The target is a DUF6998 domain-containing protein from Pseudomonadota.

Target sequence: MESIFPGRKFTLDGHLVGSIGEVAAAYIFDLDLNPASTMGHDARSRCGRNVEIKLTQGRSVAIRHEPEHLIVLHRPIGGPLRVVFNGPGSLAWTAAGRMQKNGQRPISLSRLSQISQDVTPEGRLPEVREPPV

Starting binder sequence: ADDDDDDDDNDDNNEMEAADLVELAKELAEAIAKEFEETGGDEKEKEKLIKLLLKLAKIFAEAMA

Here is the predicted structure of the unmutated complex.
């Protein structure tokens, strides 16, 4: 009978994934990670925008509120990490699906890629470093 | 309350294989460390990179505890 690690828990919840995603985005986009207490997002860009960051290996992410700026990162199985969306949160909020029971609205990575084409150069944050490999 | 706060799953759809998340964290740490070594005299940039590396180390240590 195969067993799962019975004495230790791997905490692979959204907080762990989110925390690593925040570091990745801060590295790529030169963000200041907010230290505390700020609900939602925890970074500020060099130009002063509040940035919400999502990291997924799946096909969609979800958002609870309209962010000022949204960065969505995707790491497929085996990598590499890539930037799927970098733009005004209003574009993602308008395109997102219905509010789910958990208070979030889903949006697929393919939809994010499509709306990314509508982001103006002024609406993007500069990638100051390459995603890690 | 009149509403059942049946908010017990926090399903943000942020599932990642544990091995891939660990590998991403390693790749990120290596990239940050290399950038730190290659950053010349810009002490503000070095400080930012060190803070990111320390945050990664803390995340990693807590996940493995």

All structures and binding effects here are computed, and only experiments could confirm them.

Problem. What does L52K, in the binder's second helix, do to the starting design?

Solution. It is predicted to be harmful. Leu52 rests against the target's Val23, Ala26 and Tyr27, whereas lysine loses Val23 and the binder shifts position. A charged tip probably suits this nonpolar patch poorly. The start remains the working design.

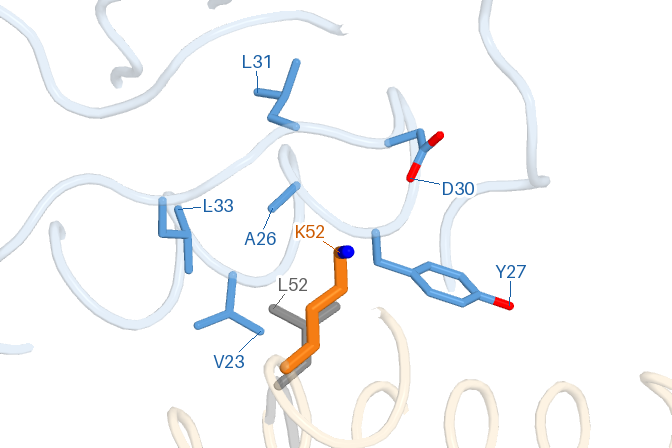
L52K beside the target's Val23, Ala26 and Tyr27, with the old side chain gray, the new one orange and target residues blue. Dashes in these pictures mark polar contacts in a single prediction; the text goes by what most predictions agree on, which may be fewer bonds.

Problem. How does N14E, in the binder's long opening loop, fare?

Solution. The edit is predicted to be harmless, with no gain, and is left out. Asn14 only grazes the target's Val17, Leu55 and Thr56. Glutamate also brushes the target's Gly14 and Lys54 but forms no salt bridge.

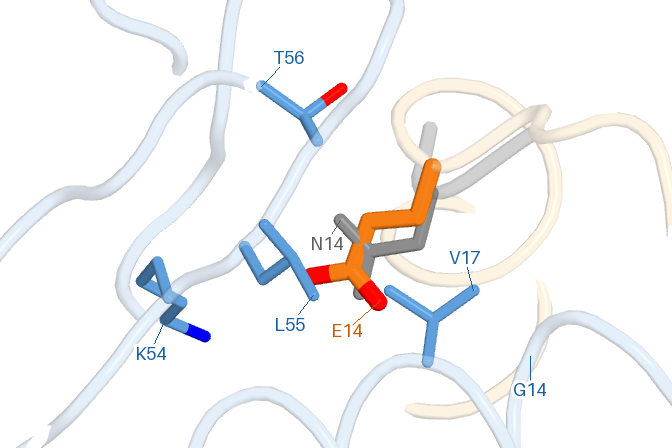
N14E with the target's Gly14, Val17, Lys54, Leu55 and Thr56.

Problem. What follows from N13D+K44R+I50K?

Solution. The calculation neither favors nor disfavors this variant, and it is set aside. Loop residue 13 trades faint contact with the target's Thr56 and Ser60 for faint contact with its Gly14. Positions 44 and 50, in the second helix, have no lasting hold on the target before or after.

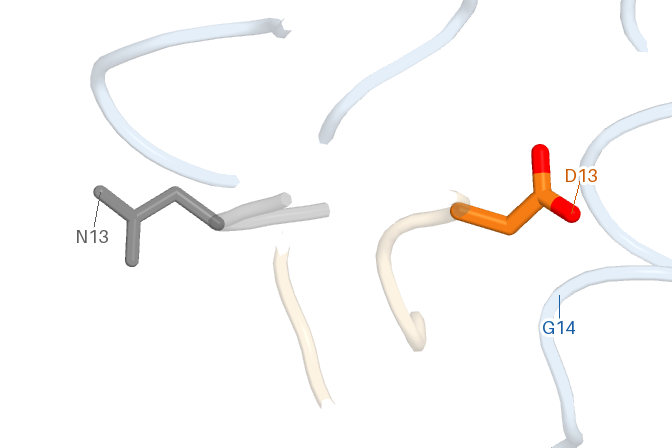
N13D near the target's Gly14, with the old binder laid onto the new pose.

Problem. Does lengthening a loop acid with D11E matter?

Solution. Predicted binding is about the same, so Asp11 stays. Its hydrogen bond to the target's Asn102 disappears and glutamate finds no stable partner, suggesting that this bond contributes little.

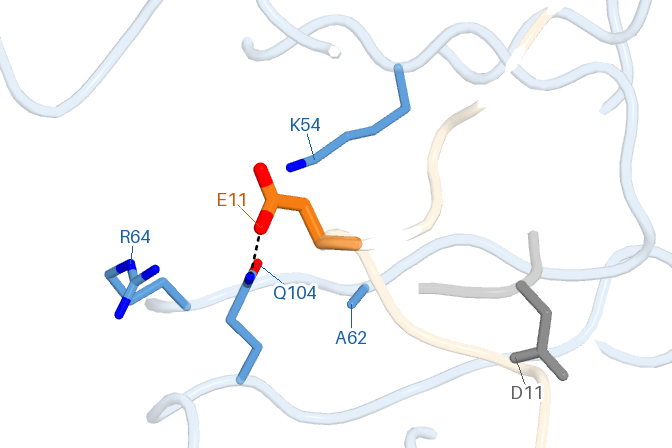
D11E, with the old binder overlaid on the new pose, and the target's Lys54, Ala62, Arg64 and Gln104.

Problem. How does M16G+E35M+L56Y compare with the working design?

Solution. It is a far poorer predicted binder and is dropped. In the working design, loop residue Met16 lies against the target's Val17, Leu55, Gln57 and Arg75, Glu35 of the first helix pairs with the target's Arg129, and Leu56 of the second meets the target's Val23. The variant cannot be placed reliably, so its contacts are unknown. Removing a side chain, removing a charge and adding bulk could each contribute.

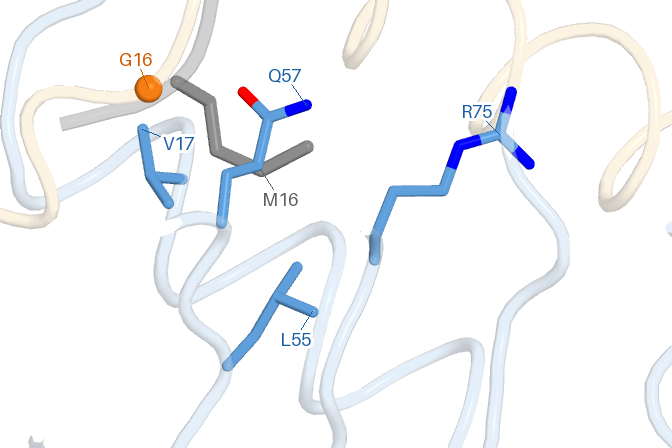
M16G with the target's Val17, Leu55, Gln57 and Arg75.

Problem. What does reversing a charge in the second helix with E45R do?

Solution. It is predicted to be harmless but no help, and Glu45 stays. Glutamate forms a salt bridge with the target's Arg129 while sitting near the target's like-charged Asp30. Arginine escapes that acid's repulsion but faces Arg129's instead, so neither charge seems ideal between these neighbors.

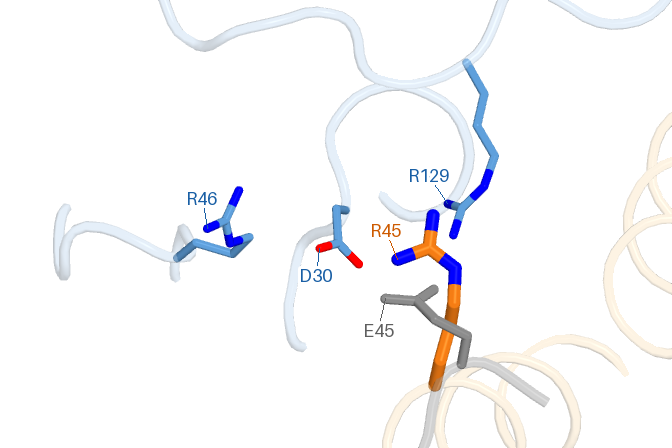
E45R with the target's Asp30, Arg46 and Arg129.

Problem. What is the effect of D3P+A18R+K44R?

Solution. The variant is favored by the calculation and becomes the working design. Ala18, in the first helix, had skimmed the target's Leu12, but none of the new side chains holds the target consistently. Elsewhere, the binder's Leu28 reaches the target's Ile20, and its Lys48 adds bonds to the target's Asp32 and Asp30 backbone, while other nonpolar contacts lapse. The contacts offer no clear explanation, and no single edit can be credited.

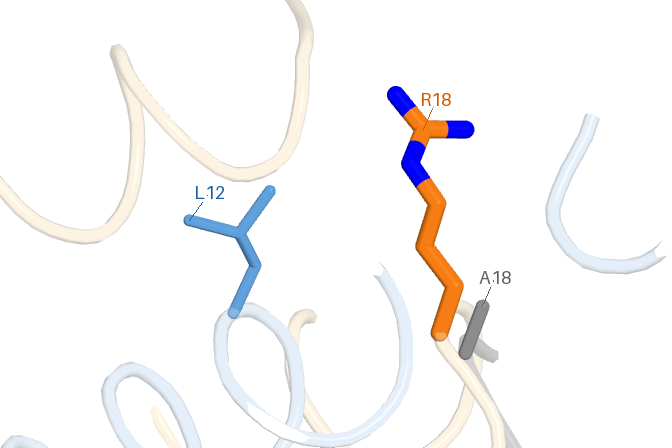
A18R beside the target's Leu12.

Problem. How does the loop edit E15Y fare?

Solution. The calculation disfavors it, so Glu15 stays. Glutamate hardly reaches the target's Gln57, whereas Tyr15 makes a backbone-to-backbone hydrogen bond with it, and further contacts appear elsewhere. These gains do not explain the outcome.

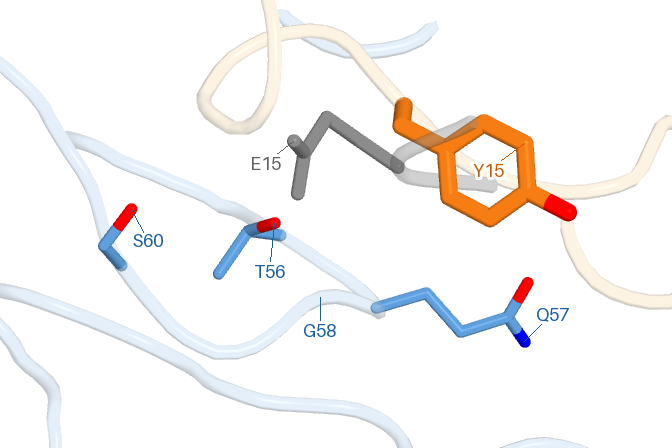
E15Y with the target's Thr56, Gln57, Gly58 and Ser60.

Problem. What about D2Y, near the binder's N-terminus?

Solution. Predicted binding is essentially unchanged, and the edit is not kept. Neither aspartate nor tyrosine settles against the target, so the ring presumably has nothing to cover.

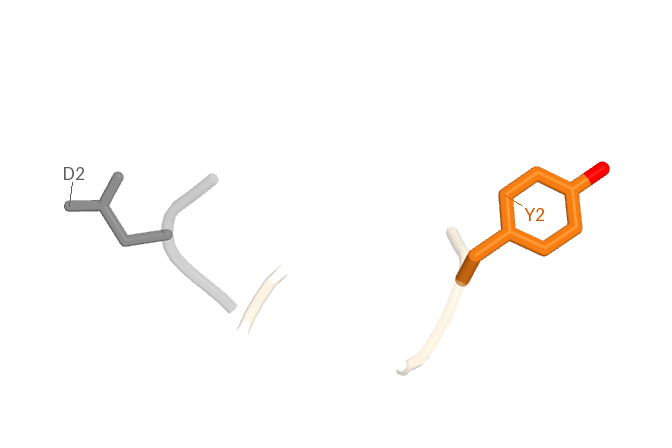
D2Y, with the old binder laid onto the new pose and no target residue near enough to draw.

Problem. What comes of L21F+A31H+K48I, spread over both helices?

Solution. Together they are predicted to be harmless, without benefit, and are left out. Phe21 keeps leucine's contacts with the target's Leu16 and Ile20 and adds Leu12. His31 stays against the target's Tyr27, adding a backbone hydrogen bond there and contact with Pro132. Ile48 gives up lysine's salt bridges to the target's Asp30 and Asp32, merely touching the latter. Gains and losses may cancel.

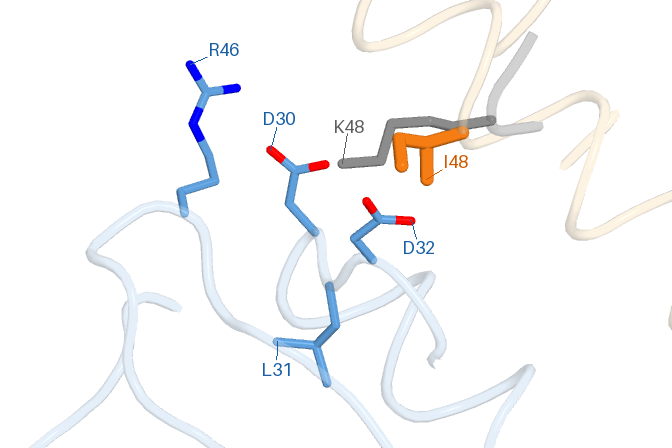
K48I with the target's Asp30, Leu31, Asp32 and Arg46.

Problem. How does exchanging isomers with L52I affect the design?

Solution. The result is a poorer predicted binder, so Leu52 stays. Isoleucine keeps the target's Tyr27 and picks up Leu33, but loses Val23 and Ala26. It is as nonpolar as leucine but branches nearer the backbone, so shape appears to matter. Both replacements tried here lose the target's Val23.

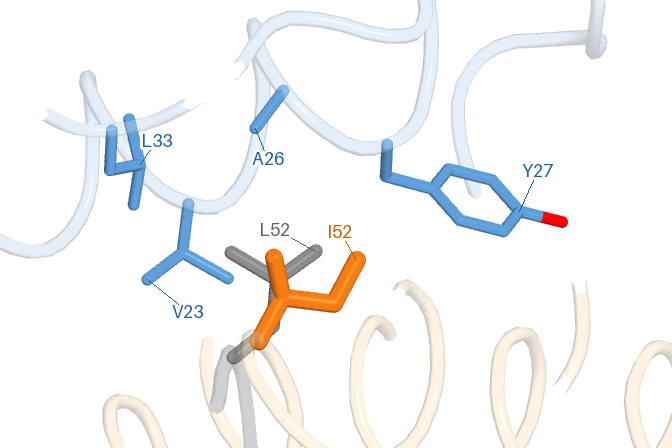
L52I with the target's Val23, Ala26, Tyr27 and Leu33.

Problem. What does L21D do in the first helix?

Solution. It is predicted to be very harmful and is discarded. Leucine nestles against the target's Leu16 and Ile20, while aspartate only skims the surface. The binder moves, and its residues 16 and 17 lose contacts around the target's Leu55, Gln57 and Arg75. Since phenylalanine was tolerated alongside other edits, the likely need is for a sizeable hydrophobic side chain.

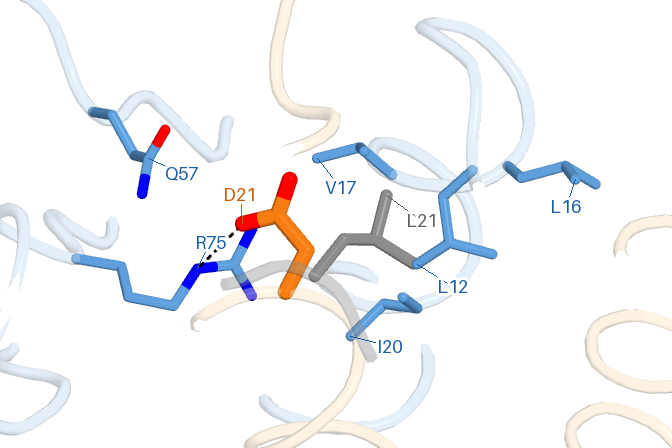
L21D with the target's Leu12, Leu16, Val17, Ile20, Gln57 and Arg75.

Problem. How does E35N, late in the first helix, compare?

Solution. It is disfavored by the calculation, and Glu35 stays. Asparagine touches the target's Tyr27 and hydrogen-bonds to its Arg129, but glutamate's salt bridge to that arginine is gone and the binder repositions. A shorter, neutral amide is probably an inadequate substitute for the charge pair.

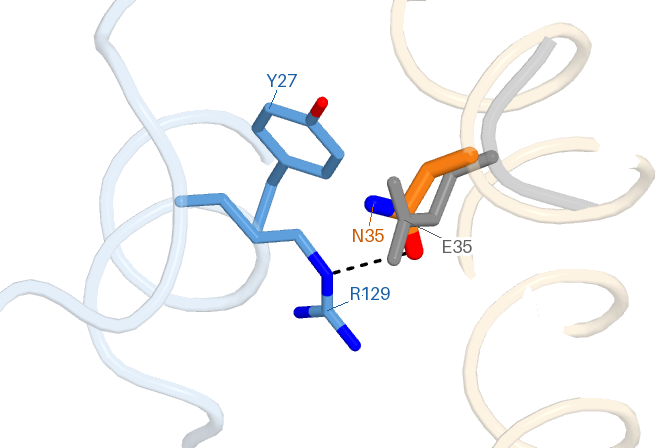
E35N with the target's Tyr27 and Arg129.

Problem. What happens with K48H in the second helix?

Solution. The calculation has no real preference, so Lys48 stays. Histidine loses the salt bridges to the target's Asp30 and Asp32, instead leaning on Asp30 and hydrogen-bonding to the target's Leu31 backbone. It also avoids lysine's repulsion from the target's Arg46, which may compensate.

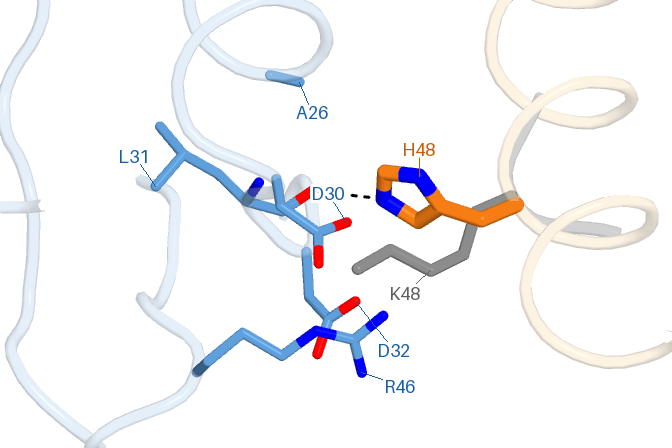
K48H with the target's Asp30, Leu31, Asp32 and Arg46.

Problem. What is the outcome of D7F+E15A+L56F?

Solution. The variant is strongly disfavored by the calculation and is dropped. Loop position 7 remains unengaged, and position 15 still just brushes the target's Gln57. Phe56 meets the target's Val23 as leucine did, but the binder shifts and its Leu28, Lys48 and Lys55 lose contacts. Both variants with a ring at 56 fare much worse, hinting at crowding, though neither isolates that edit.

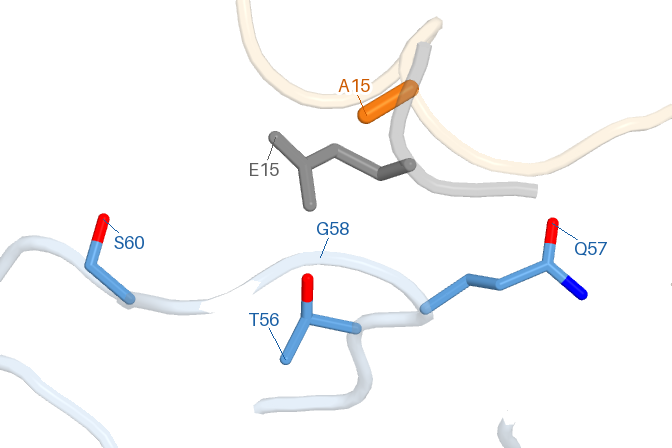
E15A with the target's Thr56, Gln57, Gly58 and Ser60.

Problem. What does a neutral amide do in K48Q?

Solution. It is predicted to be harmless, with no advantage, and is not adopted. Like histidine, glutamine replaces the salt bridges with a hydrogen bond to the target's Leu31 backbone. The positive charge seems dispensable, perhaps because the target presents both acids and a base here.

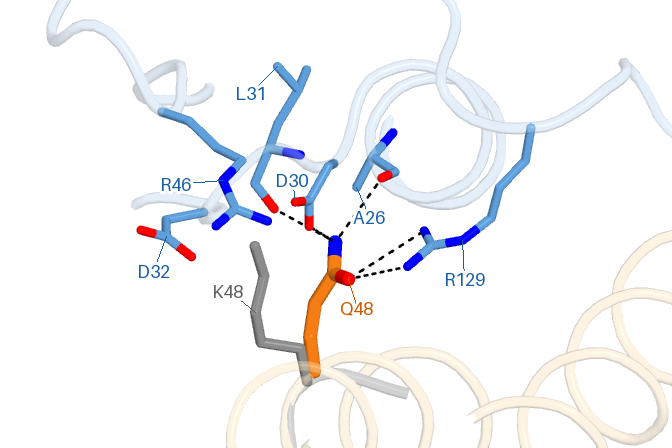
K48Q with the target's Asp30, Leu31, Asp32 and Arg46.

Problem. How does L28I, midway along the first helix, fare?

Solution. This variant is a poorer predicted binder, so Leu28 stays. Both side chains touch the target's Ala24 and Pro132, but only leucine reaches its Ile20. That contact also lapses in the harmless K48H variant, so isoleucine's overall fit or lower helix propensity may matter too.

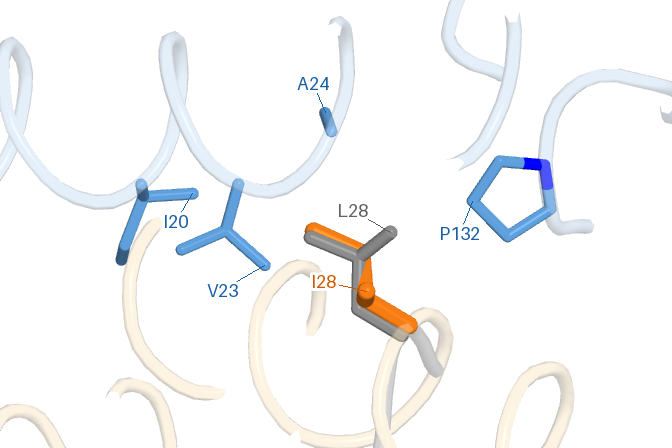
L28I with the target's Ile20, Val23, Ala24 and Pro132.

Problem. Does E23N, in the same helix, change anything?

Solution. The calculation rates it about level with the working design, which keeps Glu23. Either side chain makes only glancing contact with the target's Arg75, so there is probably little attraction to lose.

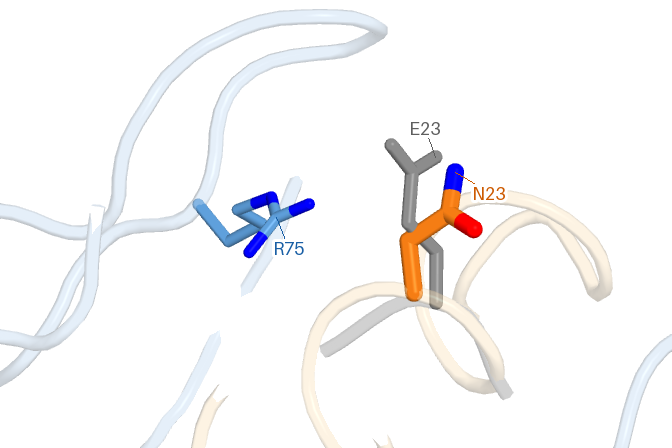
E23N beside the target's Arg75.

Problem. What does E17Y, just before the first helix, do?

Solution. It is predicted to be helpful and joins the working design. Glu17 offers only a backbone hydrogen bond to the target's Gln57. Tyrosine preserves this and also lies against the target's Phe10, Thr11 and Ile77, while the binder's Glu15 gains a hydrogen bond to Thr11. The ring probably helps by covering a largely nonpolar surface that glutamate left unused.

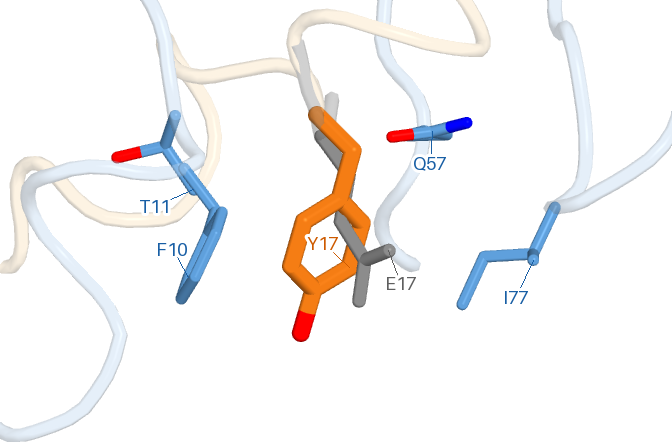
E17Y with the target's Phe10, Thr11, Gln57 and Ile77.

The best design overall carries D3P+E17Y+A18R+K44R. It is a far better predicted binder than the start, and its interface is modelled with confidence.

Final binder sequence: ADPDDDDDDNDDNNEMYRADLVELAKELAEAIAKEFEETGGDEREKEKLIKLLLKLAKIFAEAMA

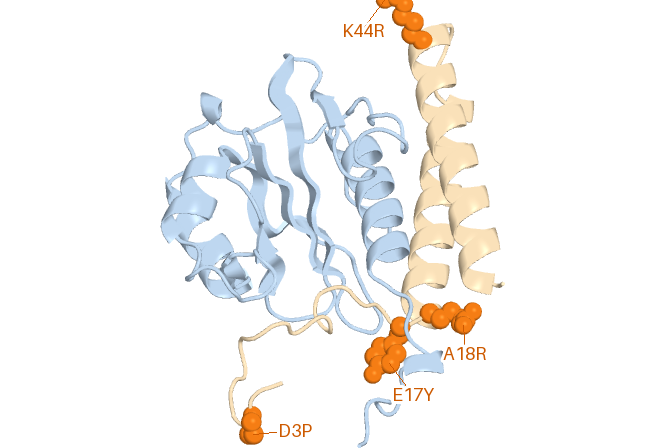
The final complex, with the target pale blue, the binder pale orange and the side chains that differ from the start as orange spheres.

The predictions favor a well-fitted hydrophobic face against the target's helical stretch from Leu16 to Tyr27. Binder position 21 needs a sizeable nonpolar side chain, and positions 28 and 52 prefer leucine to isoleucine. The binder's Leu24, Leu56 and Ile59 complete this face, while its Met16 and Asp20 engage the target's Gln57 and Arg75, though none of these was tested alone.

At the edges, the calculation favors tyrosine at binder position 17, against the target's Phe10, Thr11 and Ile77, and glutamate at 35, opposite the target's Arg129. Pro3, Arg18 and Arg44 of the binder are supported only as a group, and its positions 2, 11, 14, 23, 45 and 48 tolerate the replacements tried. The predictions argue against aspartate at 21, lysine at 52, tyrosine at 15, asparagine at 35 and, less certainly, an aromatic ring at 56.